User: The target is an archaeal 8-oxo-dGTP diphosphatase.

Target sequence: MKDHAVMMIRDDTGRILFIQRSMKKSTLPGAWSFPSGTVEEGEDVLLTAVRESMEELGVDVSPERVLSTLDLDEFSVRLHFILCSLVNGEPVIGEPDEIDAIDWMSMEDFFEKFSDDNIGHGLIWLRKNPDVWADLGIDNLK

Starting binder: MSPEERLSELQKELFKHDAKLFKKEASPELAEKIAKEVEEFLKKEPSFKEKRKFLIKLFKLRKKIRQ

In silico complex, binder last:
Amino acid sequence: MKDHAVMMIRDDTGRILFIQRSMKKSTLPGAWSFPSGTVEEGEDVLLTAVRESMEELGVDVSPERVLSTLDLDEFSVRLHFILCSLVNGEPVIGEPDEIDAIDWMSMEDFFEKFSDDNIGHGLIWLRKNPDVWADLGIDNLK
Amino acid sequence: MSPEERLSELQKELFKHDAKLFKKEASPELAEKIAKEVEEFLKKEPSFKEKRKFLIKLFKLRKKIRQ
């Protein structure tokens, strides 16, 4: 079982950062997902979120809490959904062979715009589990 | 604790994590050099931006060693 940090990076307007997987990827090419990364041996999952956000996107985030976990048994992966505040930087595509596009959307707008055919497994699960993210919008930044 | 303060403390933990990985992945000479540089750097109580810059250098170096 591999642990993955899944970074739900929130800006000061309540929007969350989404990435589009490169069309070059062998799995889920072109699908929208959160930025994520594998937890290294001996690394706390919150440290992973800081490290991977710098590496993939060139941004500095402050992880606030783990909102939930999801086991994807068929892939031997455990996802940790981590709410992160954007502290510094504007996202750039640091890994162009991995990421085709970046976009900021509220969770509500994202789920209205994209069907399950176009999003990652973690997002499919989150659509069915709104209690995990329903309070993340601008009205709840206070 | 503010988001910036929380990030600053997590950066210190990332340096410790990187030092441990260099000990496993790099030559003993390079790993010792990195550990000393990190120790001396952190003693100076560097700013958030200084820590960020050094962490990026270490991440790039680890990628090269893994190639």

All structures, and all verdicts on whether binding improves, weakens or holds, are computed rather than measured.

What does the binder substitution L7P do?

Reply: It causes a large predicted loss. L7, in the binder's first helix, rests against the target's V50, D60, V61 and V87, whereas the proline candidate cannot be placed reliably. Proline lacks the backbone NH a helix uses, so it probably distorts this segment. The starting design remains the reference, the best so far.

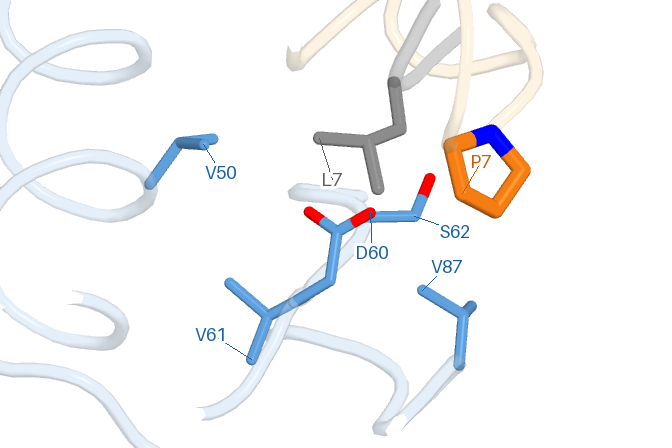
L7P near the target's V50, D60, V61 and V87, with the old side chain gray, the new one orange and target residues blue. Dashes in these pictures mark polar contacts in a single prediction; some don't hold up in repeat predictions, and the text doesn't count them.

User: What about F59W, in the third helix?

Reply: This is also a large predicted loss. F59 lies against the target's R51, M54 and E55. Tryptophan keeps R51 but trades the others for V50, and hydrogen bonds to the target's E40, G58 and S62 disappear. The bigger ring may disturb how the binder sits.

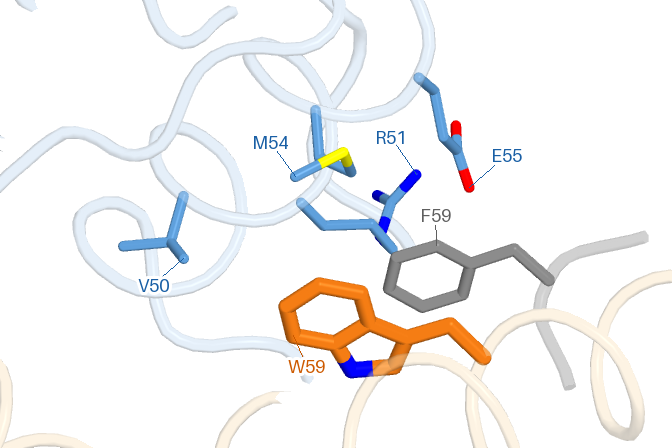
F59W beside the target's V50, R51, M54 and E55.

User: And E13V, in the first helix?

Reply: Predicted binding drops sharply. E13 touches the target's L47, and with valine no dependable binding arrangement emerges. Although hydrophobic, valine is short, branched and less comfortable in helices, which may explain the loss.

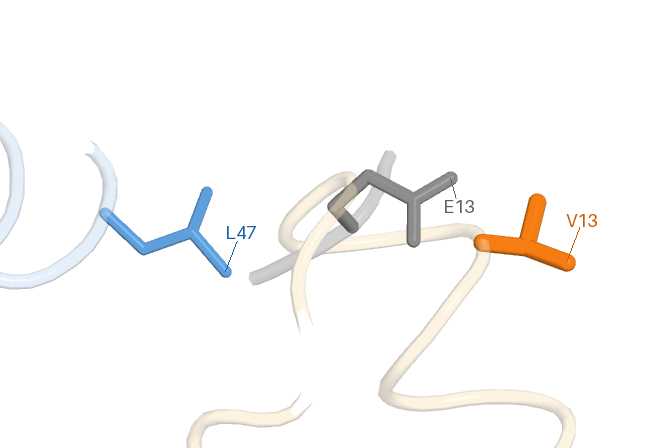
E13V laid onto the reference's pose, beside the target's L47.

User: How does S8N fare in that helix?

Reply: It brings a predicted gain and becomes the reference. Neither serine nor asparagine steadily touches the target, so the effect seems indirect. The binder's Q11 and K51 pick up polar contacts with the target's D60, while the binder's R52 loses its salt bridge there, and bonds to the target's E40 lapse. This exchange does not clearly explain the gain.

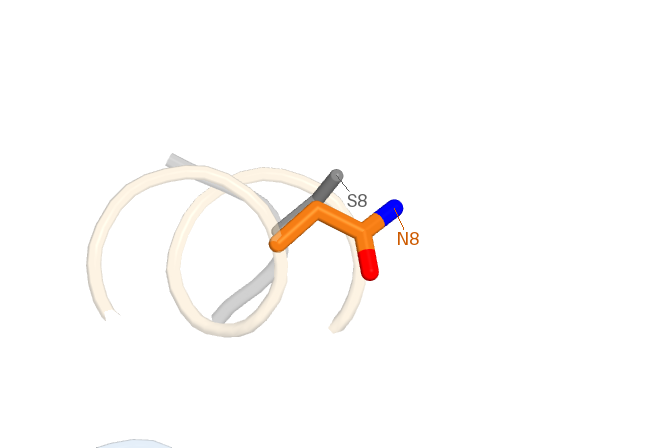
S8N, with no target residue near enough to draw.

User: What happens with K49E, in the third helix?

Reply: Predicted binding is essentially unchanged, so the reference stays. Neither side chain makes lasting contact with the target, which may be why the charge reversal is tolerated here.

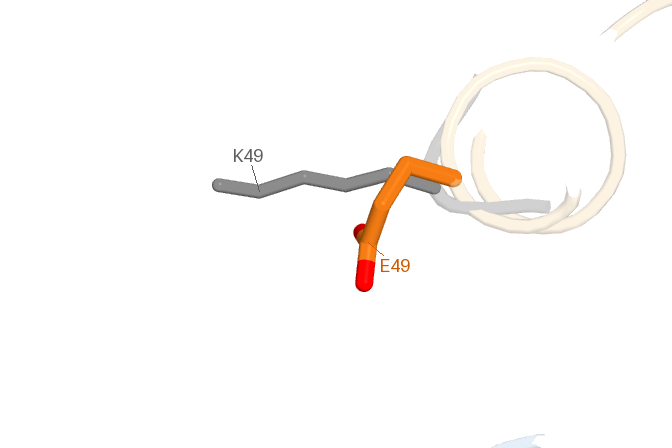
K49E, with no target residue within drawing range.

User: What does F59L do?

Reply: The result is a predicted loss. Leucine still meets the target's R51, M54 and E55, but the salt bridge from binder K51 to target D60 goes, among other shifts. With tryptophan also disfavored, phenylalanine's size and flat face seem to suit this patch.

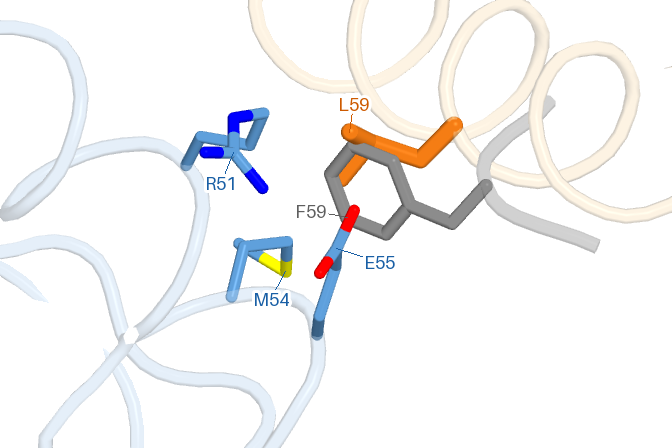
F59L against the target's R51, M54 and E55.

User: And L55M, one helical turn away?

Reply: A predicted loss follows. Both residues touch the target's M54, and the binder's R66 even regains a salt bridge to target E40, so the contacts do not explain it. Methionine's flexibility might make it costlier to hold in place.

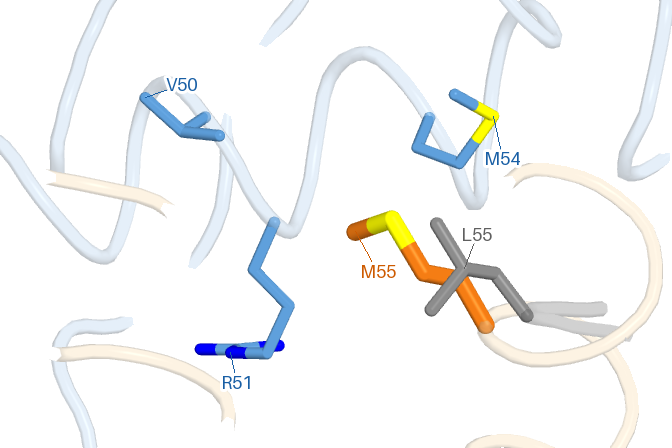
L55M near the target's V50, R51 and M54.

User: What about L7E together with F48L?

Reply: The pair yields a predicted gain and joins S8N in the reference. The binder shifts. Its residue 7 gives up the target's V50 and V87 and hydrogen-bonds to N88, while staying against D60 despite their like charges. In the third helix, F48 touches the target's M54, D60, N88 and G89, whereas L48 has no steady partner. Elsewhere, binder H17 gains hydrogen bonds to target E40 and E43. Neither substitution can be credited alone.

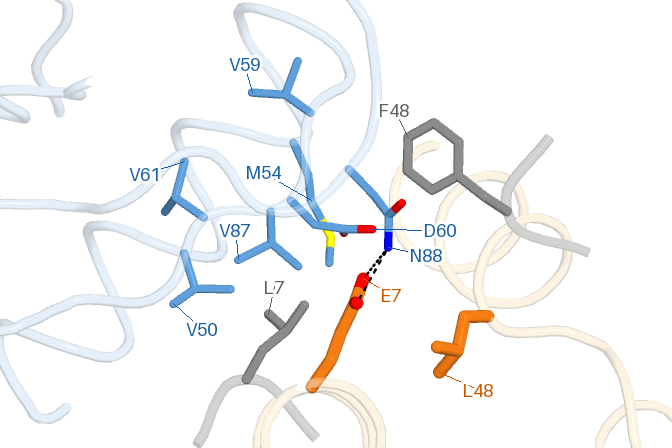
L7E and F48L among the target's V50, M54, D60, V87 and N88.

User: How does E4K do, early in the first helix?

Reply: It makes no appreciable predicted difference and is not kept. Neither glutamate nor lysine engages the target consistently.

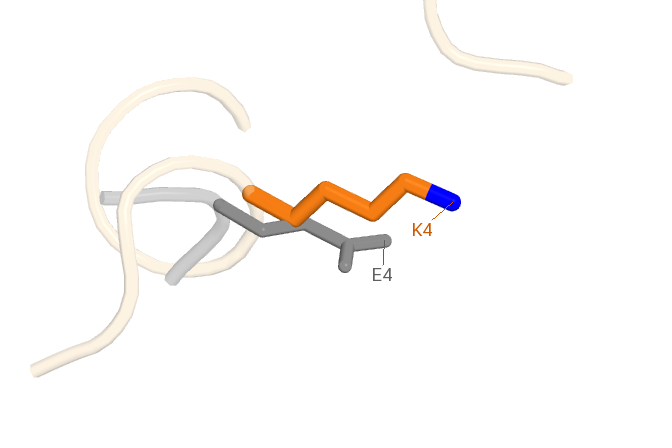
E4K, with no target residue close enough to show.

User: And E7H?

Reply: This candidate shows a predicted gain and takes over as the reference. Histidine hydrogen-bonds to the target's D60 and the backbone of V61, nestling against both. It plausibly helps by replacing glutamate's repulsion of D60 with polar complementarity. The binder's P3 also recovers a backbone hydrogen bond to target S62, and its L10 settles against target L47 and P63.

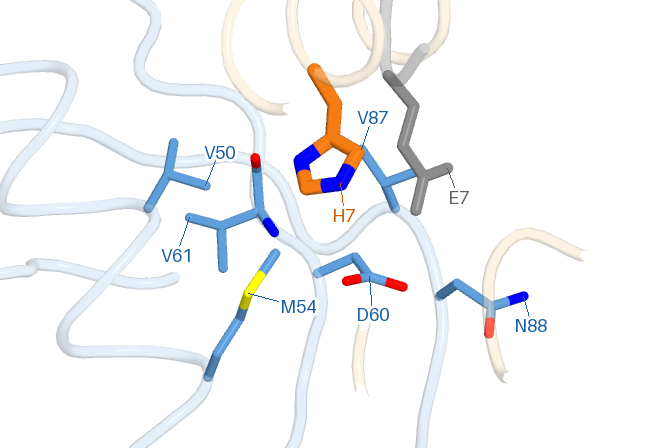
E7H near the target's D60, V61, V87 and N88.

User: What do P3K and E4K do together?

Reply: Predicted binding holds level, and the reference stands. K3 preserves proline's backbone hydrogen bond to the target's S62 and leans on S62 and S85. K4 turns a glancing contact with target V87 into a fuller one. These added contacts bring no evident benefit.

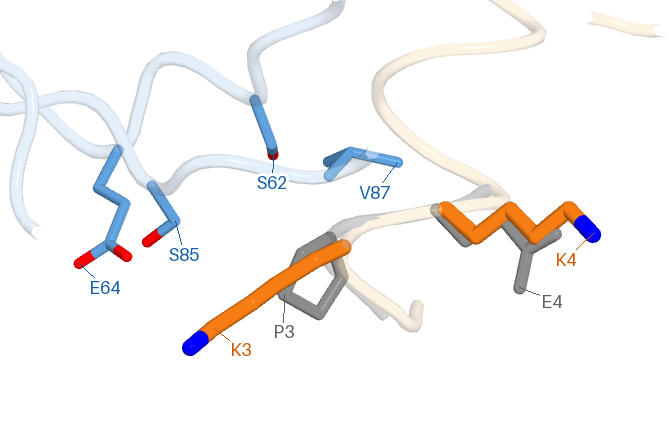
P3K and E4K beside the target's S62, E64, S85 and V87.

User: And E4K alone on this reference?

Reply: Again the prediction is neutral, so E4 stays. Lysine makes closer contact with the target's V87 than glutamate does, but that apparently matters little.

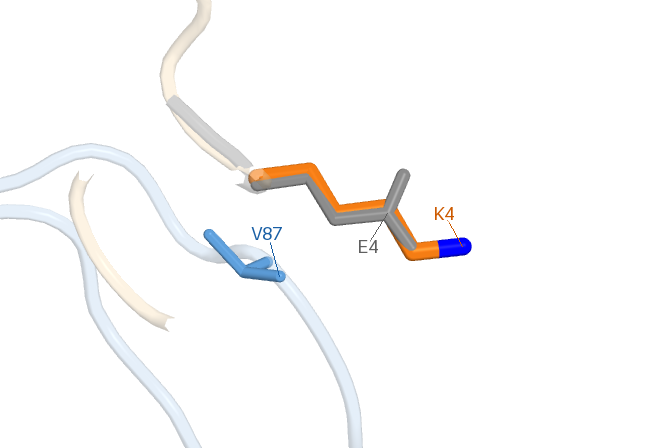
E4K next to the target's V87.

User: What does H7L do?

Reply: Restoring leucine produces a large predicted loss. It touches the target's V50, D60 and V87, but its side chain cannot make histidine's hydrogen bonds to D60 and V61. The binder's L48, which in this reference rests against target D60 and N88, loses those contacts too. In this setting, polar bonding at position 7 appears worth more than hydrophobic contact.

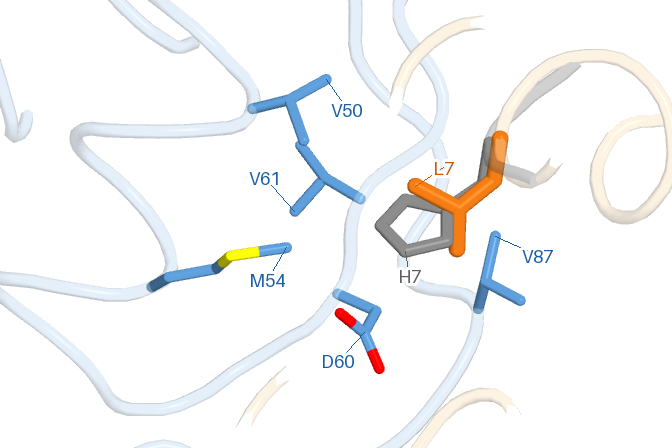
H7L among the target's V50, D60, V61 and V87.

User: What about P3K with L42M, in the second helix?

Reply: Together they incur a large predicted loss, leaving the binder's placement uncertain. In the reference, P3 bonds through the backbone to target S62, and L42 has no steady target contact. P3K is tolerated alongside E4K, so L42M may be disturbing the binder's own fold, but no candidate isolates it.

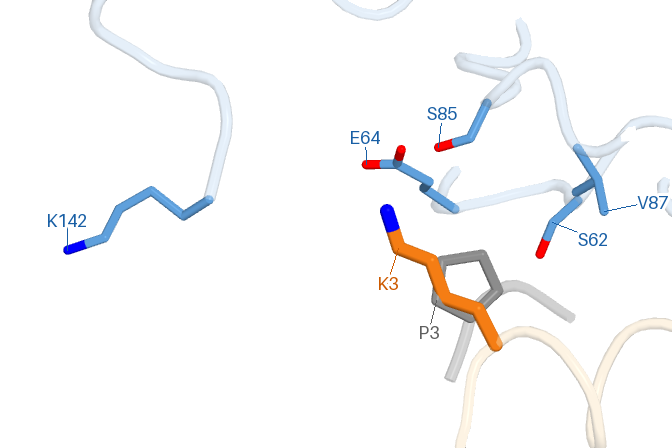
P3K near the target's S62, E64, S85 and V87.

User: How does R62N fare, in the third helix?

Reply: The predicted loss is large. R62 forms a salt bridge with the target's E40, despite lying near the target's positive R51. With asparagine, no convincing complex is modelled. A short, neutral side chain presumably cannot replace arginine's reach and charge.

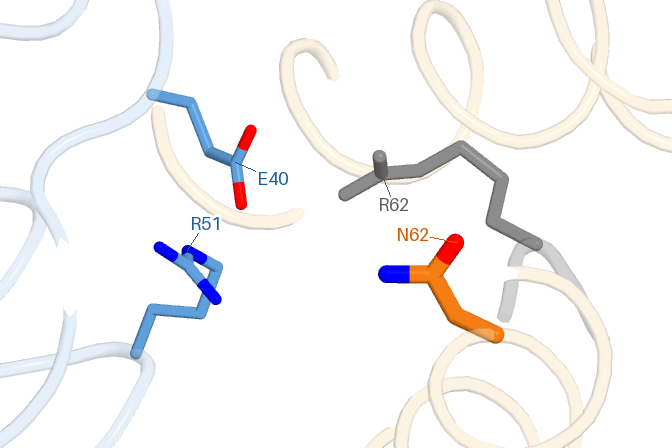
R62N with the target's E40 and R51.

User: What does K49E do on the current reference?

Reply: Here it gives a predicted loss. K49 has no steady partner, while E49 grazes the target's N88. The binder's P3 and H7 lose their hydrogen bonds to target S62 and V61, and H7 picks up contacts with target S62 and V87. The substitution may unsettle a histidine arrangement absent from the earlier reference, where it is neutral.

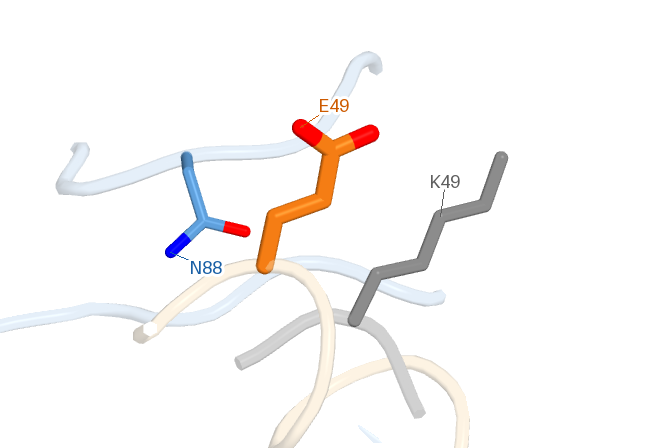
K49E beside the target's N88.

User: And H7L combined with Q67R, at the binder's end?

Reply: This candidate suffers a large predicted loss. Leucine again meets the target's V50, D60 and V87 without histidine's hydrogen bonds, and binder L48 loses target D60 and N88. Neither Q67 nor R67 holds a target contact. H7L alone is enough for a loss of this kind, and Q67R does not rescue it.

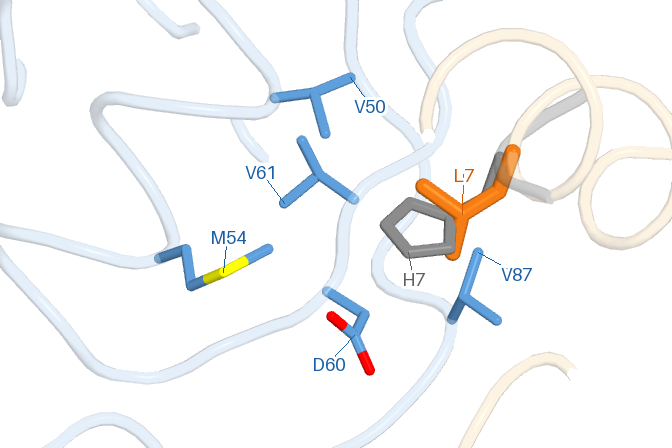
H7L beside the target's V50, M54, D60, V61 and V87.

User: Which design is best overall?

Reply: The reference carrying L7H, S8N and F48L, which has a confidently modelled interface and a large predicted gain over the start.

Its sequence: MSPEERHNELQKELFKHDAKLFKKEASPELAEKIAKEVEEFLKKEPSLKEKRKFLIKLFKLRKKIRQ

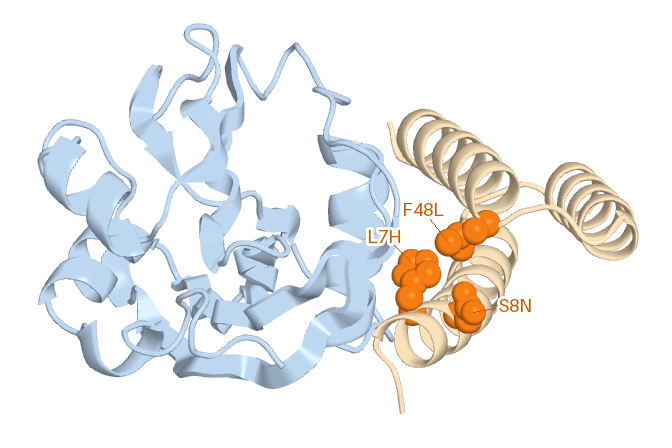
The whole final complex, with the target pale blue, the binder pale orange and side chains that differ from the start as orange spheres.

User: What does this target want from a binder?

Reply: The predictions favor a hydrophobic center with polar anchors around it, supplied by the binder's first and third helices. The binder's L10 and L14 cover the target's L47 and V50, while its L55, I56 and F59 gather around target M54. Phenylalanine is preferred at 59 over leucine or tryptophan, and leucine at 55 over methionine.

At binder position 7, the favored side chain is histidine, which can hydrogen-bond to the target's D60 and V61 backbone. The binder's L48 and R52 also meet D60, although leucine's own contribution is not isolated. Positive binder residues pair with acidic target residues: R62 and R66 with E40, K24 with E41, R6 with E64, and K63 with E95. Of these, only R62 is probed, and its long, charged side chain appears important.

The predictions argue against proline at binder position 7, valine at 13, resizing F59 or removing R62's charge. Once H7 is present, they also disfavor reverting it to leucine, placing glutamate at 49, or combining P3K with L42M.